# Changes to a minibinder against Thermosipho Fe-hydrogenase

A tyrosine sits on a strand of the target, the alpha subunit of Thermosipho Fe-hydrogenase, just ahead of a cysteine-bearing loop. An 81-residue minibinder pairs its first strand with this strand and lays its second helix alongside. Every structure and binding outcome here is computed, not measured.

Target: MVIKICMGSSCHLKGSYEVVEKIKEMNLEGVKLYGSLCFGKCANGINIEIDGVLISSVTPDNVKEKIEKFLKEGN

Starting binder: SSIDEFEIQPSPDSELYFRIEYDKKNDTFTYYVSRDGKLRRVTKEEAIEEAREIFKDDPEDFDDFVLVLNQMAELLKKFAN

Modelled complex:
């Protein structure tokens, strides 16, 4: 499973690190975590991609739930 | 298995990636540049110079890359230890 995190301009940087920390704390098996610089595209929170599927409005407080929902719903 | 690596894409459309790997056993970092599907091992300084050229017209984005590179290395080590 490949998770990409949009790590945009300095205004989003602190939230992106907290999202990375939350994902690492989940201890998911077989996960590759990637960062991407997003030049102003994260206006309303952080975007992540899980196996090419975009998930928007990610925050440190909701990232675990959004990933778990994705895994639970499969496909 | 745990997450022991991190990749940084300089822009959304870039096929070039920078990779950082941390080896807890040896307490070492390894840096790579992935270009056109080919992974090349580089020093940290070489990775930064590649990024400097990529971001030559946008020094704020270069500063962000350097900050992200350093902080991701620290996070990889923090979670391994």
């Amino acid at each position: 499973m490949v998770i990409k995190i949009c790590m945009g301009s300095s205004c989003h940087l602190k939230g992106s690190y907290e999202v990375v920390e939350k994902i690492k704390e989940m201890n998911l098996e077989g996960v590759k975590l990637y960062g991407s610089l997003c030049f102003g595209k994260c206006a309303n929170g952080i975007n992540i991609e899980i196996d090419g599927v975009l998930i928007s409005s990610v925050t440190p407080d909701n990232v675990k739930e959004k990933i778990e929902k994705f895994l639970k719903e499969g496909n | 298995s745990s997450i022991d690596e991190f990749e940084i894409q300089p822009s959304p459309d870039s096929e070039l990636y920078f990779r950082i790997e941390y080896d807890k056993k040896n307490d070492t970092f390894t840096y790579y540049v992935s270009r056109d599907g080919k992974l090349r091992r580089v020093t940290k300084e070489e990775a930064i110079e590649e990024a400097r050229e990529i971001f030559k017209d946008d020094p704020e984005d270069f500063d962000d890359f350097v900050l992200v590179l350093n902080q991701m290395a620290e996070l990889l080590k923090k979670f391994a230890n």

All changes are to the binder, and each mutant is compared with the baseline, the best design so far.

## p.Gln71Arg

Gln71, on the second helix, grazes target Leu13 and Tyr17. Once arginine is in place, predicted affinity is about the same. Arg71 packs on target Tyr17, apparently to little effect.

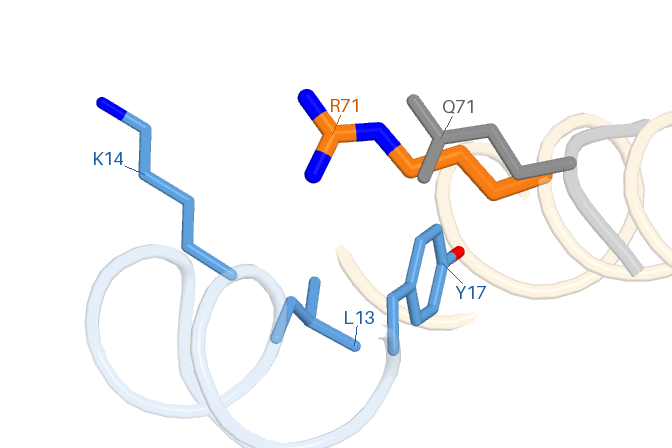
p.Gln71Arg near target Leu13 and Tyr17, with the old side chain gray, the new one orange and the target blue. Dashes in these pictures mark polar contacts in a single prediction; only those that persist from model to model count as bonds in the text.

## p.Phe6Gln + p.Asp64Thr

First-strand Phe6 rests on target Met7, Val20, Leu33, Tyr34 and Gly35, while helical Asp64 meets target Ser9. The computed verdict is inconsequential. The binder shifts pose, with Gln6 making no lasting contact and Thr64 brushing target Ser10, so the tie says little about the original contacts.

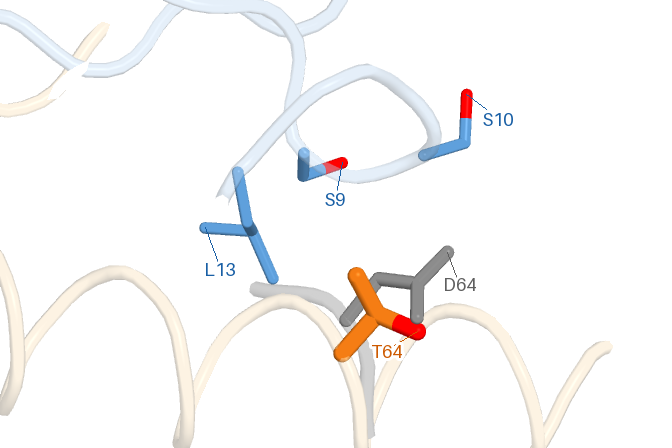
p.Asp64Thr near target Ser9 and Ser10, with the old binder laid onto the new pose.

## p.Glu7Phe + p.Ile8Gly + p.Tyr17Lys

Glu7 packs on target Tyr34 and pairs its backbone with Gly35. Ile8 skims target Gly35 and Leu37, and the binder's second-strand Tyr17 has no steady partner. This mutant is predicted to grip about as firmly as the baseline. In an altered pose, Phe7 grazes target Asn44, Gly8 loses contact and Lys17 meets target Cys38.

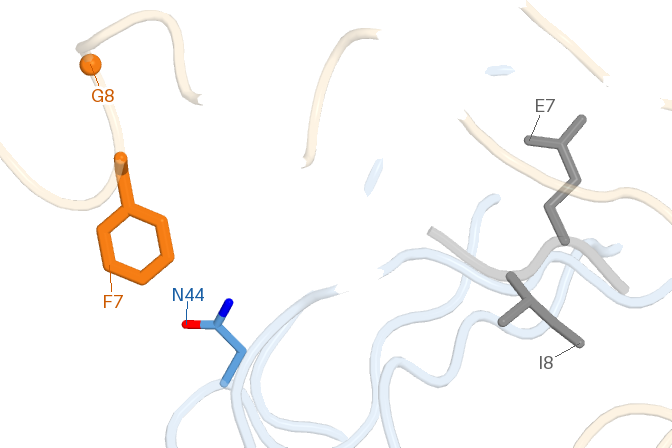
p.Glu7Phe + p.Ile8Gly near target Asn44, with the old binder laid onto the new pose.

## p.Phe6Glu + p.Gln9Met + p.Phe65Trp

Phe6 covers the patch around target Val20. Gln9 touches target Ser36 and pairs its backbone with Gly35 and Leu37, and helical Phe65 also meets that leucine. The mutant is expected to be about as able to bind. The pose again differs: Glu6 and Met9 disengage, while Trp65 covers target Leu37 and Phe39, perhaps compensating.

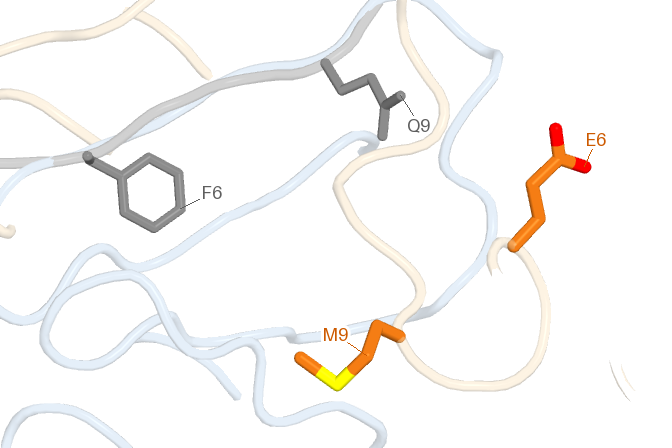
p.Phe6Glu + p.Gln9Met, with the old binder laid onto the new pose and no target residue close enough to draw.

## p.Ile3Val + p.Phe6Tyr + p.Leu67Phe

Ile3 lies against target Lys24, Val31 and Leu33, Phe6 on the neighboring patch, and helical Leu67 against target Leu13. The modelled binding verdict is neutral. Val3 and Phe67 lose contact, and Tyr6 keeps only target Leu33. A new hydrogen bond from Asp64 to target Ser9 may offset the losses.

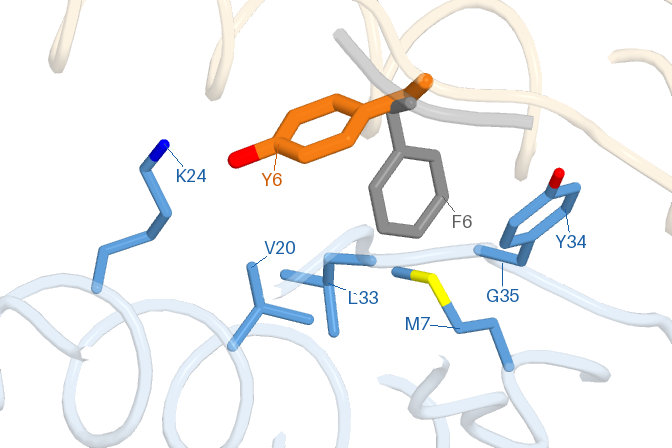
p.Phe6Tyr among target Met7, Val20 and Leu33.

## p.Ile8Leu

Ile8 makes only glancing contact with target Gly35 and Leu37. With leucine in the sequence, predicted affinity is essentially unchanged. Leu8 settles on target Gly35, a similar hydrocarbon probably doing similar work. The starting design remains the baseline.

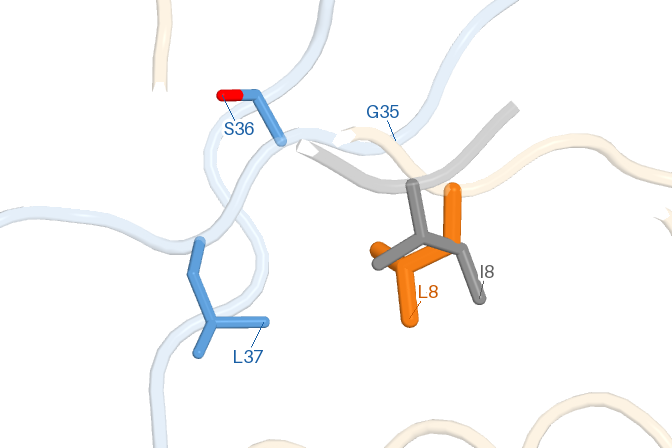
p.Ile8Leu beside target Gly35, Ser36 and Leu37.

## p.Gln9Leu

Gln9 hydrogen-bonds through its backbone to target Gly35 and Leu37 and packs on Ser36. The computed verdict is strongly beneficial, and Leu9 enters the baseline. It keeps those contacts and adds target Lys4 and Tyr34, although Leu75 leaves target Tyr17. The aromatic ring and the lysine's hydrocarbon stem likely suit leucine better than a polar amide.

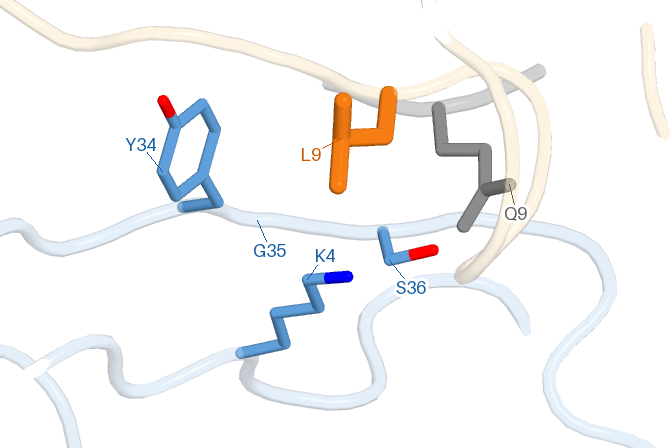
p.Gln9Leu among target Lys4, Tyr34 and Ser36.

## p.Ser11Asp + p.Pro12Val + p.Asp61Tyr

In the loop after the first strand, Ser11 skims target Ser36 through Cys38. Pro12 packs on target Cys38 and Phe39 and makes a backbone hydrogen bond to Lys4. Helical Asp61 also touches target Cys38. The mutant is predicted to hold about as firmly, so the baseline stays. Asp11 and Tyr61 pack on target Cys38, and Val12 adds backbone bonds to target Ser36 and Cys38. Why these bring no gain is unclear.

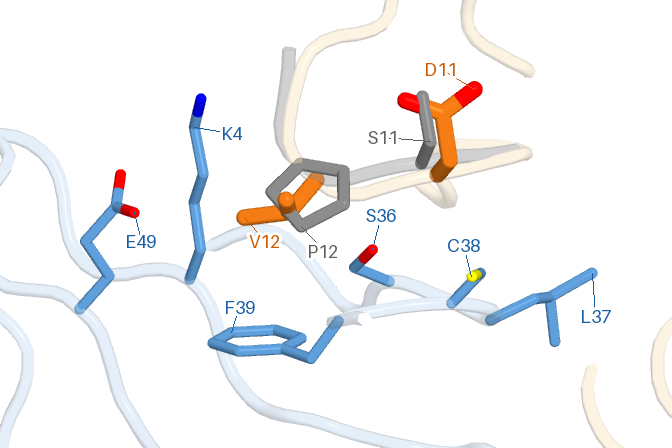
p.Pro12Val + p.Ser11Asp near target Lys4, Cys38 and Phe39.

## p.Ile3Gly + p.Glu5Arg + p.Gln71Leu

Ile3 touches target Lys24, Glu5 forms a salt bridge with target Lys32, and Gln71 rests on target Tyr17. Expected binding stays about level. Gly3 and Arg5 only brush target Lys24, while Leu71 and Leu75 pack on target Tyr17. Glu7 also loses its bridge to target Lys32, but binder Arg19 no longer crowds that like charge, so the effects may cancel.

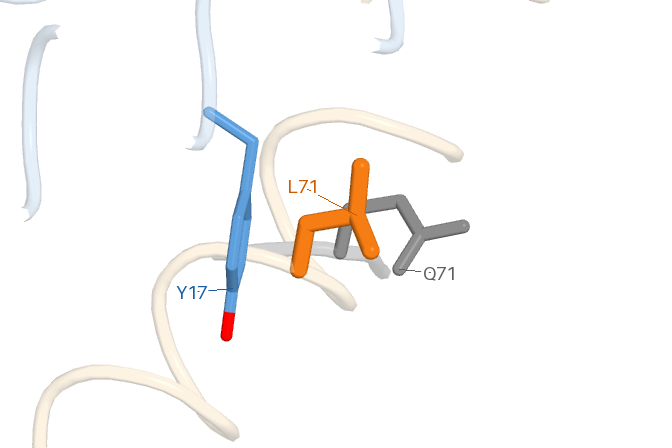
p.Gln71Leu beside target Tyr17.

## p.Pro12Lys + p.Asn26Thr + p.Phe79Leu

Pro12 meets target Lys4, Cys38 and Phe39, and loop residue Asn26 has no stable contact. Phe79, ending the second helix, covers target Val20, Glu21 and Lys24. The predicted verdict is favorable, and all three changes are carried forward.

Lys12 makes the backbone bonds seen with valine, plus a salt bridge to target Glu49. Thr26 stays clear, Leu79 gives up target Val20, and Asp4 and Glu5 engage target Lys24. Pairing with Glu49 plausibly helps, though no change is isolated.

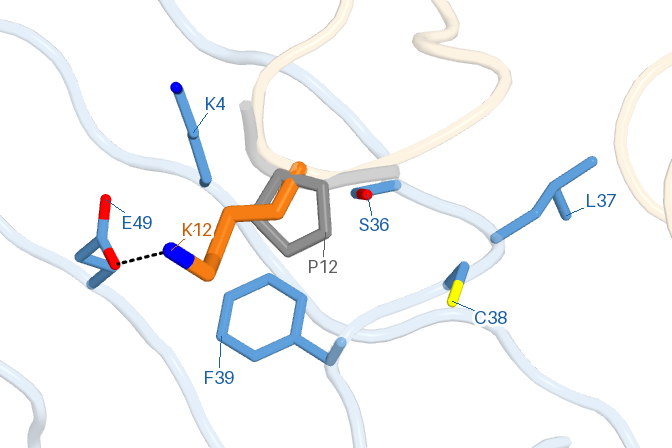
p.Pro12Lys near target Lys4, Cys38 and Glu49.

## p.Leu9Ala + p.Asp61Met + p.Gln71Arg

Leu9 packs on target Lys4, Tyr34 and Ser36, Asp61 now grazes target Leu37, and Gln71 meets target Tyr17. Once these changes are in, predicted affinity is lower, and the baseline stands. Met61 packs on target Leu37 and Arg71 on target Tyr17. Ala9 keeps the backbone pairing but loses leucine's packing, the likeliest cost.

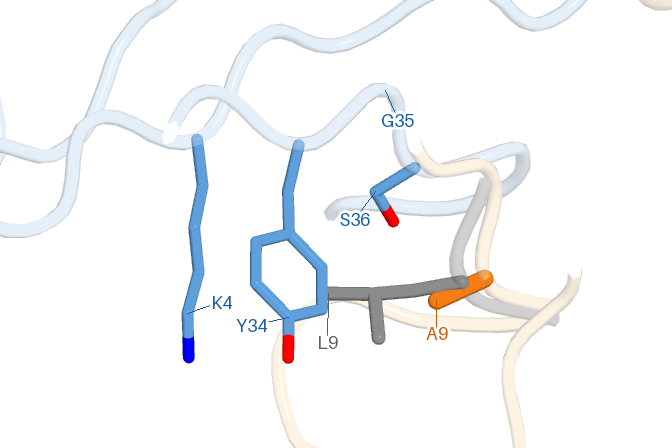
p.Leu9Ala near target Lys4, Tyr34 and Ser36.

## p.Phe6Tyr + p.Ile8Tyr

Phe6 sits on target Val20, Leu33 and Gly35, and Ile8 skims target Gly35 and Leu37. The computed verdict is severely detrimental. The mutant cannot be placed reliably, so its contacts are unknown. Tyr6 was tolerated in an earlier combination, which casts some suspicion on the bulk of Tyr8.

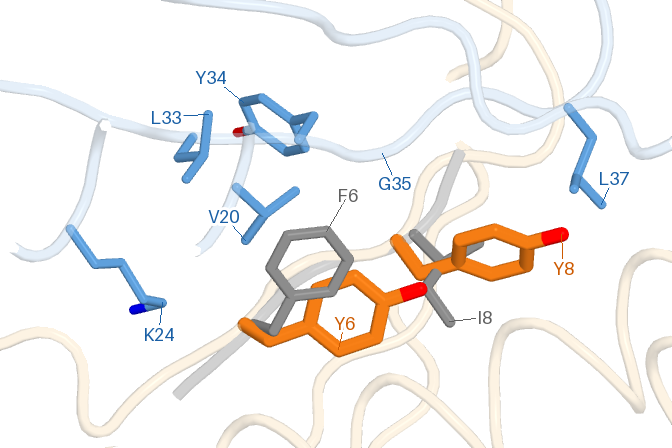
p.Phe6Tyr + p.Ile8Tyr near target Val20, Leu33 and Leu37, with the mutant laid onto the earlier pose.

## p.Glu7Gly + p.Asp61Met

Glu7 packs on target Tyr34 and pairs with Gly35, while Asp61 lightly touches target Leu37. The mutant is predicted to grip more firmly and becomes the baseline. Gly7 bonds to the backbones of both target Leu33 and Gly35, and Met61 and Ile8 pack on target Leu37. Longer strand pairing and better nonpolar cover may both contribute.

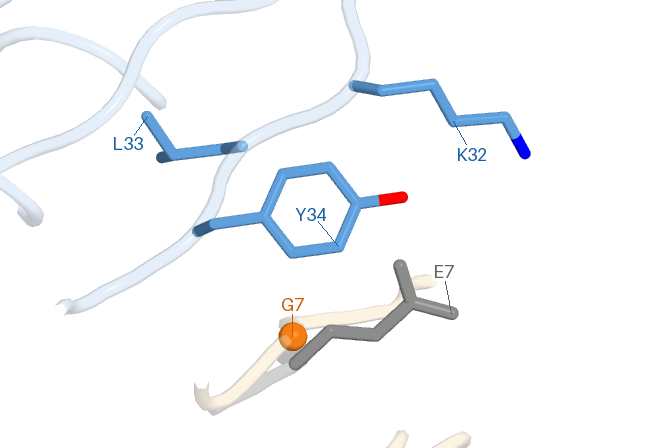
p.Glu7Gly beside target Lys32, Leu33 and Tyr34.

## p.Met61Trp + p.Leu79Ala

Met61 rests on target Leu37, and Leu79 on target Lys24. The mutant is expected to be far less able to bind and is set aside. Trp61 reaches target Leu37 and Cys38, and Ala79 still meets target Lys24. The contacts do not explain the drop, though tryptophan may be too bulky or alanine too small.

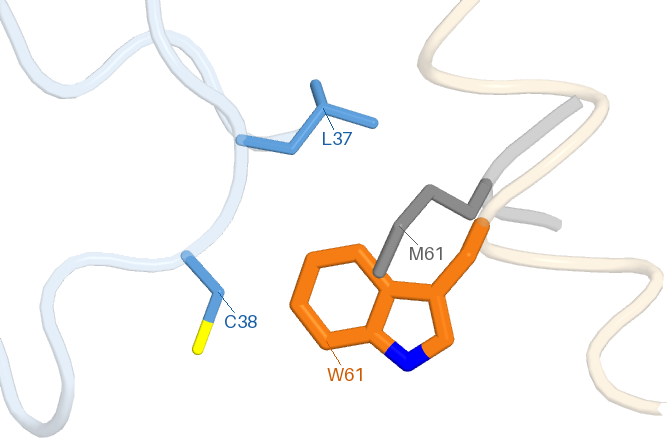
p.Met61Trp against target Leu37 and Cys38.

## p.Pro10Met

Pro10, at the start of the loop, brushes target Leu37 and Cys38. The modelled verdict is strongly unfavorable, and proline stays. Met10 makes the same faint contacts, but Lys12 loses its backbone bonds to target Lys4, Ser36 and Cys38, despite new contacts elsewhere. Proline's rigid ring probably holds the loop in its bonding shape.

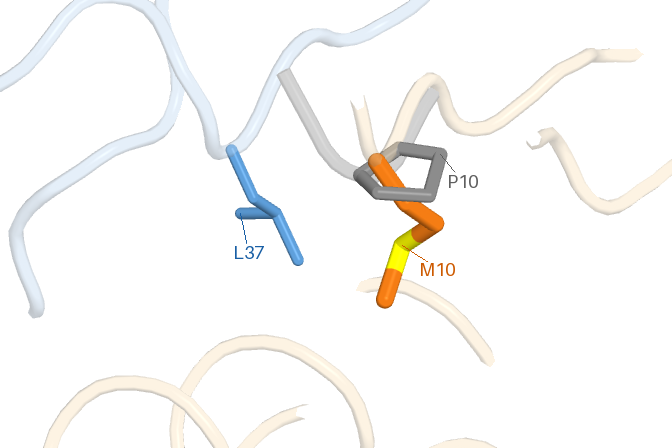
p.Pro10Met beside target Leu37.

## p.Gly7Thr + p.Asp64Glu + p.Lys78Tyr

Gly7 pairs with target Leu33 and Gly35, Asp64 hydrogen-bonds to target Ser9, and helical Lys78 bridges to target Glu21. With these changes, predicted affinity is much lower, and none is kept. Glu64 preserves its hydrogen bonds. Thr7 packs on target Tyr34 but loses the Leu33 bond, Tyr78 forfeits the salt bridge, and Phe6 leaves target Met7. Any of these losses could matter.

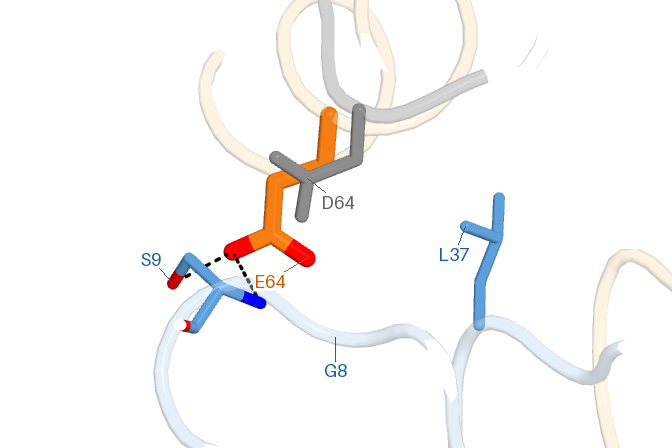
p.Asp64Glu near target Gly8, Ser9 and Leu37.

## p.Gly7Ser + p.Leu9Ser + p.Leu75Ile

Gly7 and Leu9 pair with the target backbone, with Leu9 also packing on target Lys4, Tyr34 and Ser36. Helical Leu75 covers target Tyr17, Val20 and Glu21. The computed verdict is detrimental, so the baseline holds. Both serines keep the pairing, and Ser7 touches target Tyr34. Ser9 loses leucine's packing and Ile75 loses target Val20, suggesting that reduced nonpolar contact is the cost.

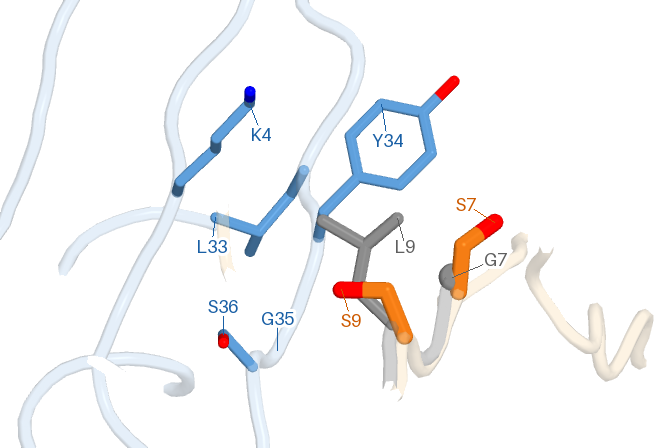
p.Leu9Ser + p.Gly7Ser along target Leu33 through Ser36, near Lys4.

## What the predictions favor

The best design carries p.Glu7Gly + p.Gln9Leu + p.Pro12Lys + p.Asn26Thr + p.Asp61Met + p.Phe79Leu. It has a confidently modelled interface and is predicted to bind far better than the start.

Final binder: SSIDEFGILPSKDSELYFRIEYDKKTDTFTYYVSRDGKLRRVTKEEAIEEAREIFKDDPEMFDDFVLVLNQMAELLKKLAN

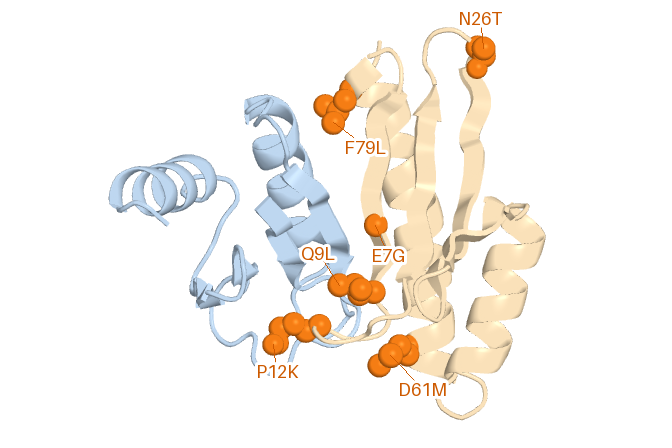
The final complex, with the target pale blue, the binder pale orange and the side chains that differ from the start as orange spheres.

The predictions favor a binder strand paired with target Leu33, Gly35 and Leu37. Single changes give the clearest support to Leu9, packed on target Lys4 and Tyr34, and to Pro10, which appears to shape the loop. Combined changes support glycine at binder position 7, lysine at 12 facing target Glu49, and methionine at 61 on target Leu37.

Nonpolar binder residues Phe6, Val68, Met72 and Leu75 cover the surface formed by target Met7, Tyr17 and Val20. Around them, binder Asp64 hydrogen-bonds to target Ser9, Lys78 pairs with target Glu21, and Asp4 with target Lys24. Binder position 71 accepts varied side chains.

The models argue against replacing Pro10 with methionine and against small side chains at binder position 9. Tyr8, Trp61, Ala79, Thr7 and Tyr78 also warrant caution in the binder, though each appears only alongside other changes.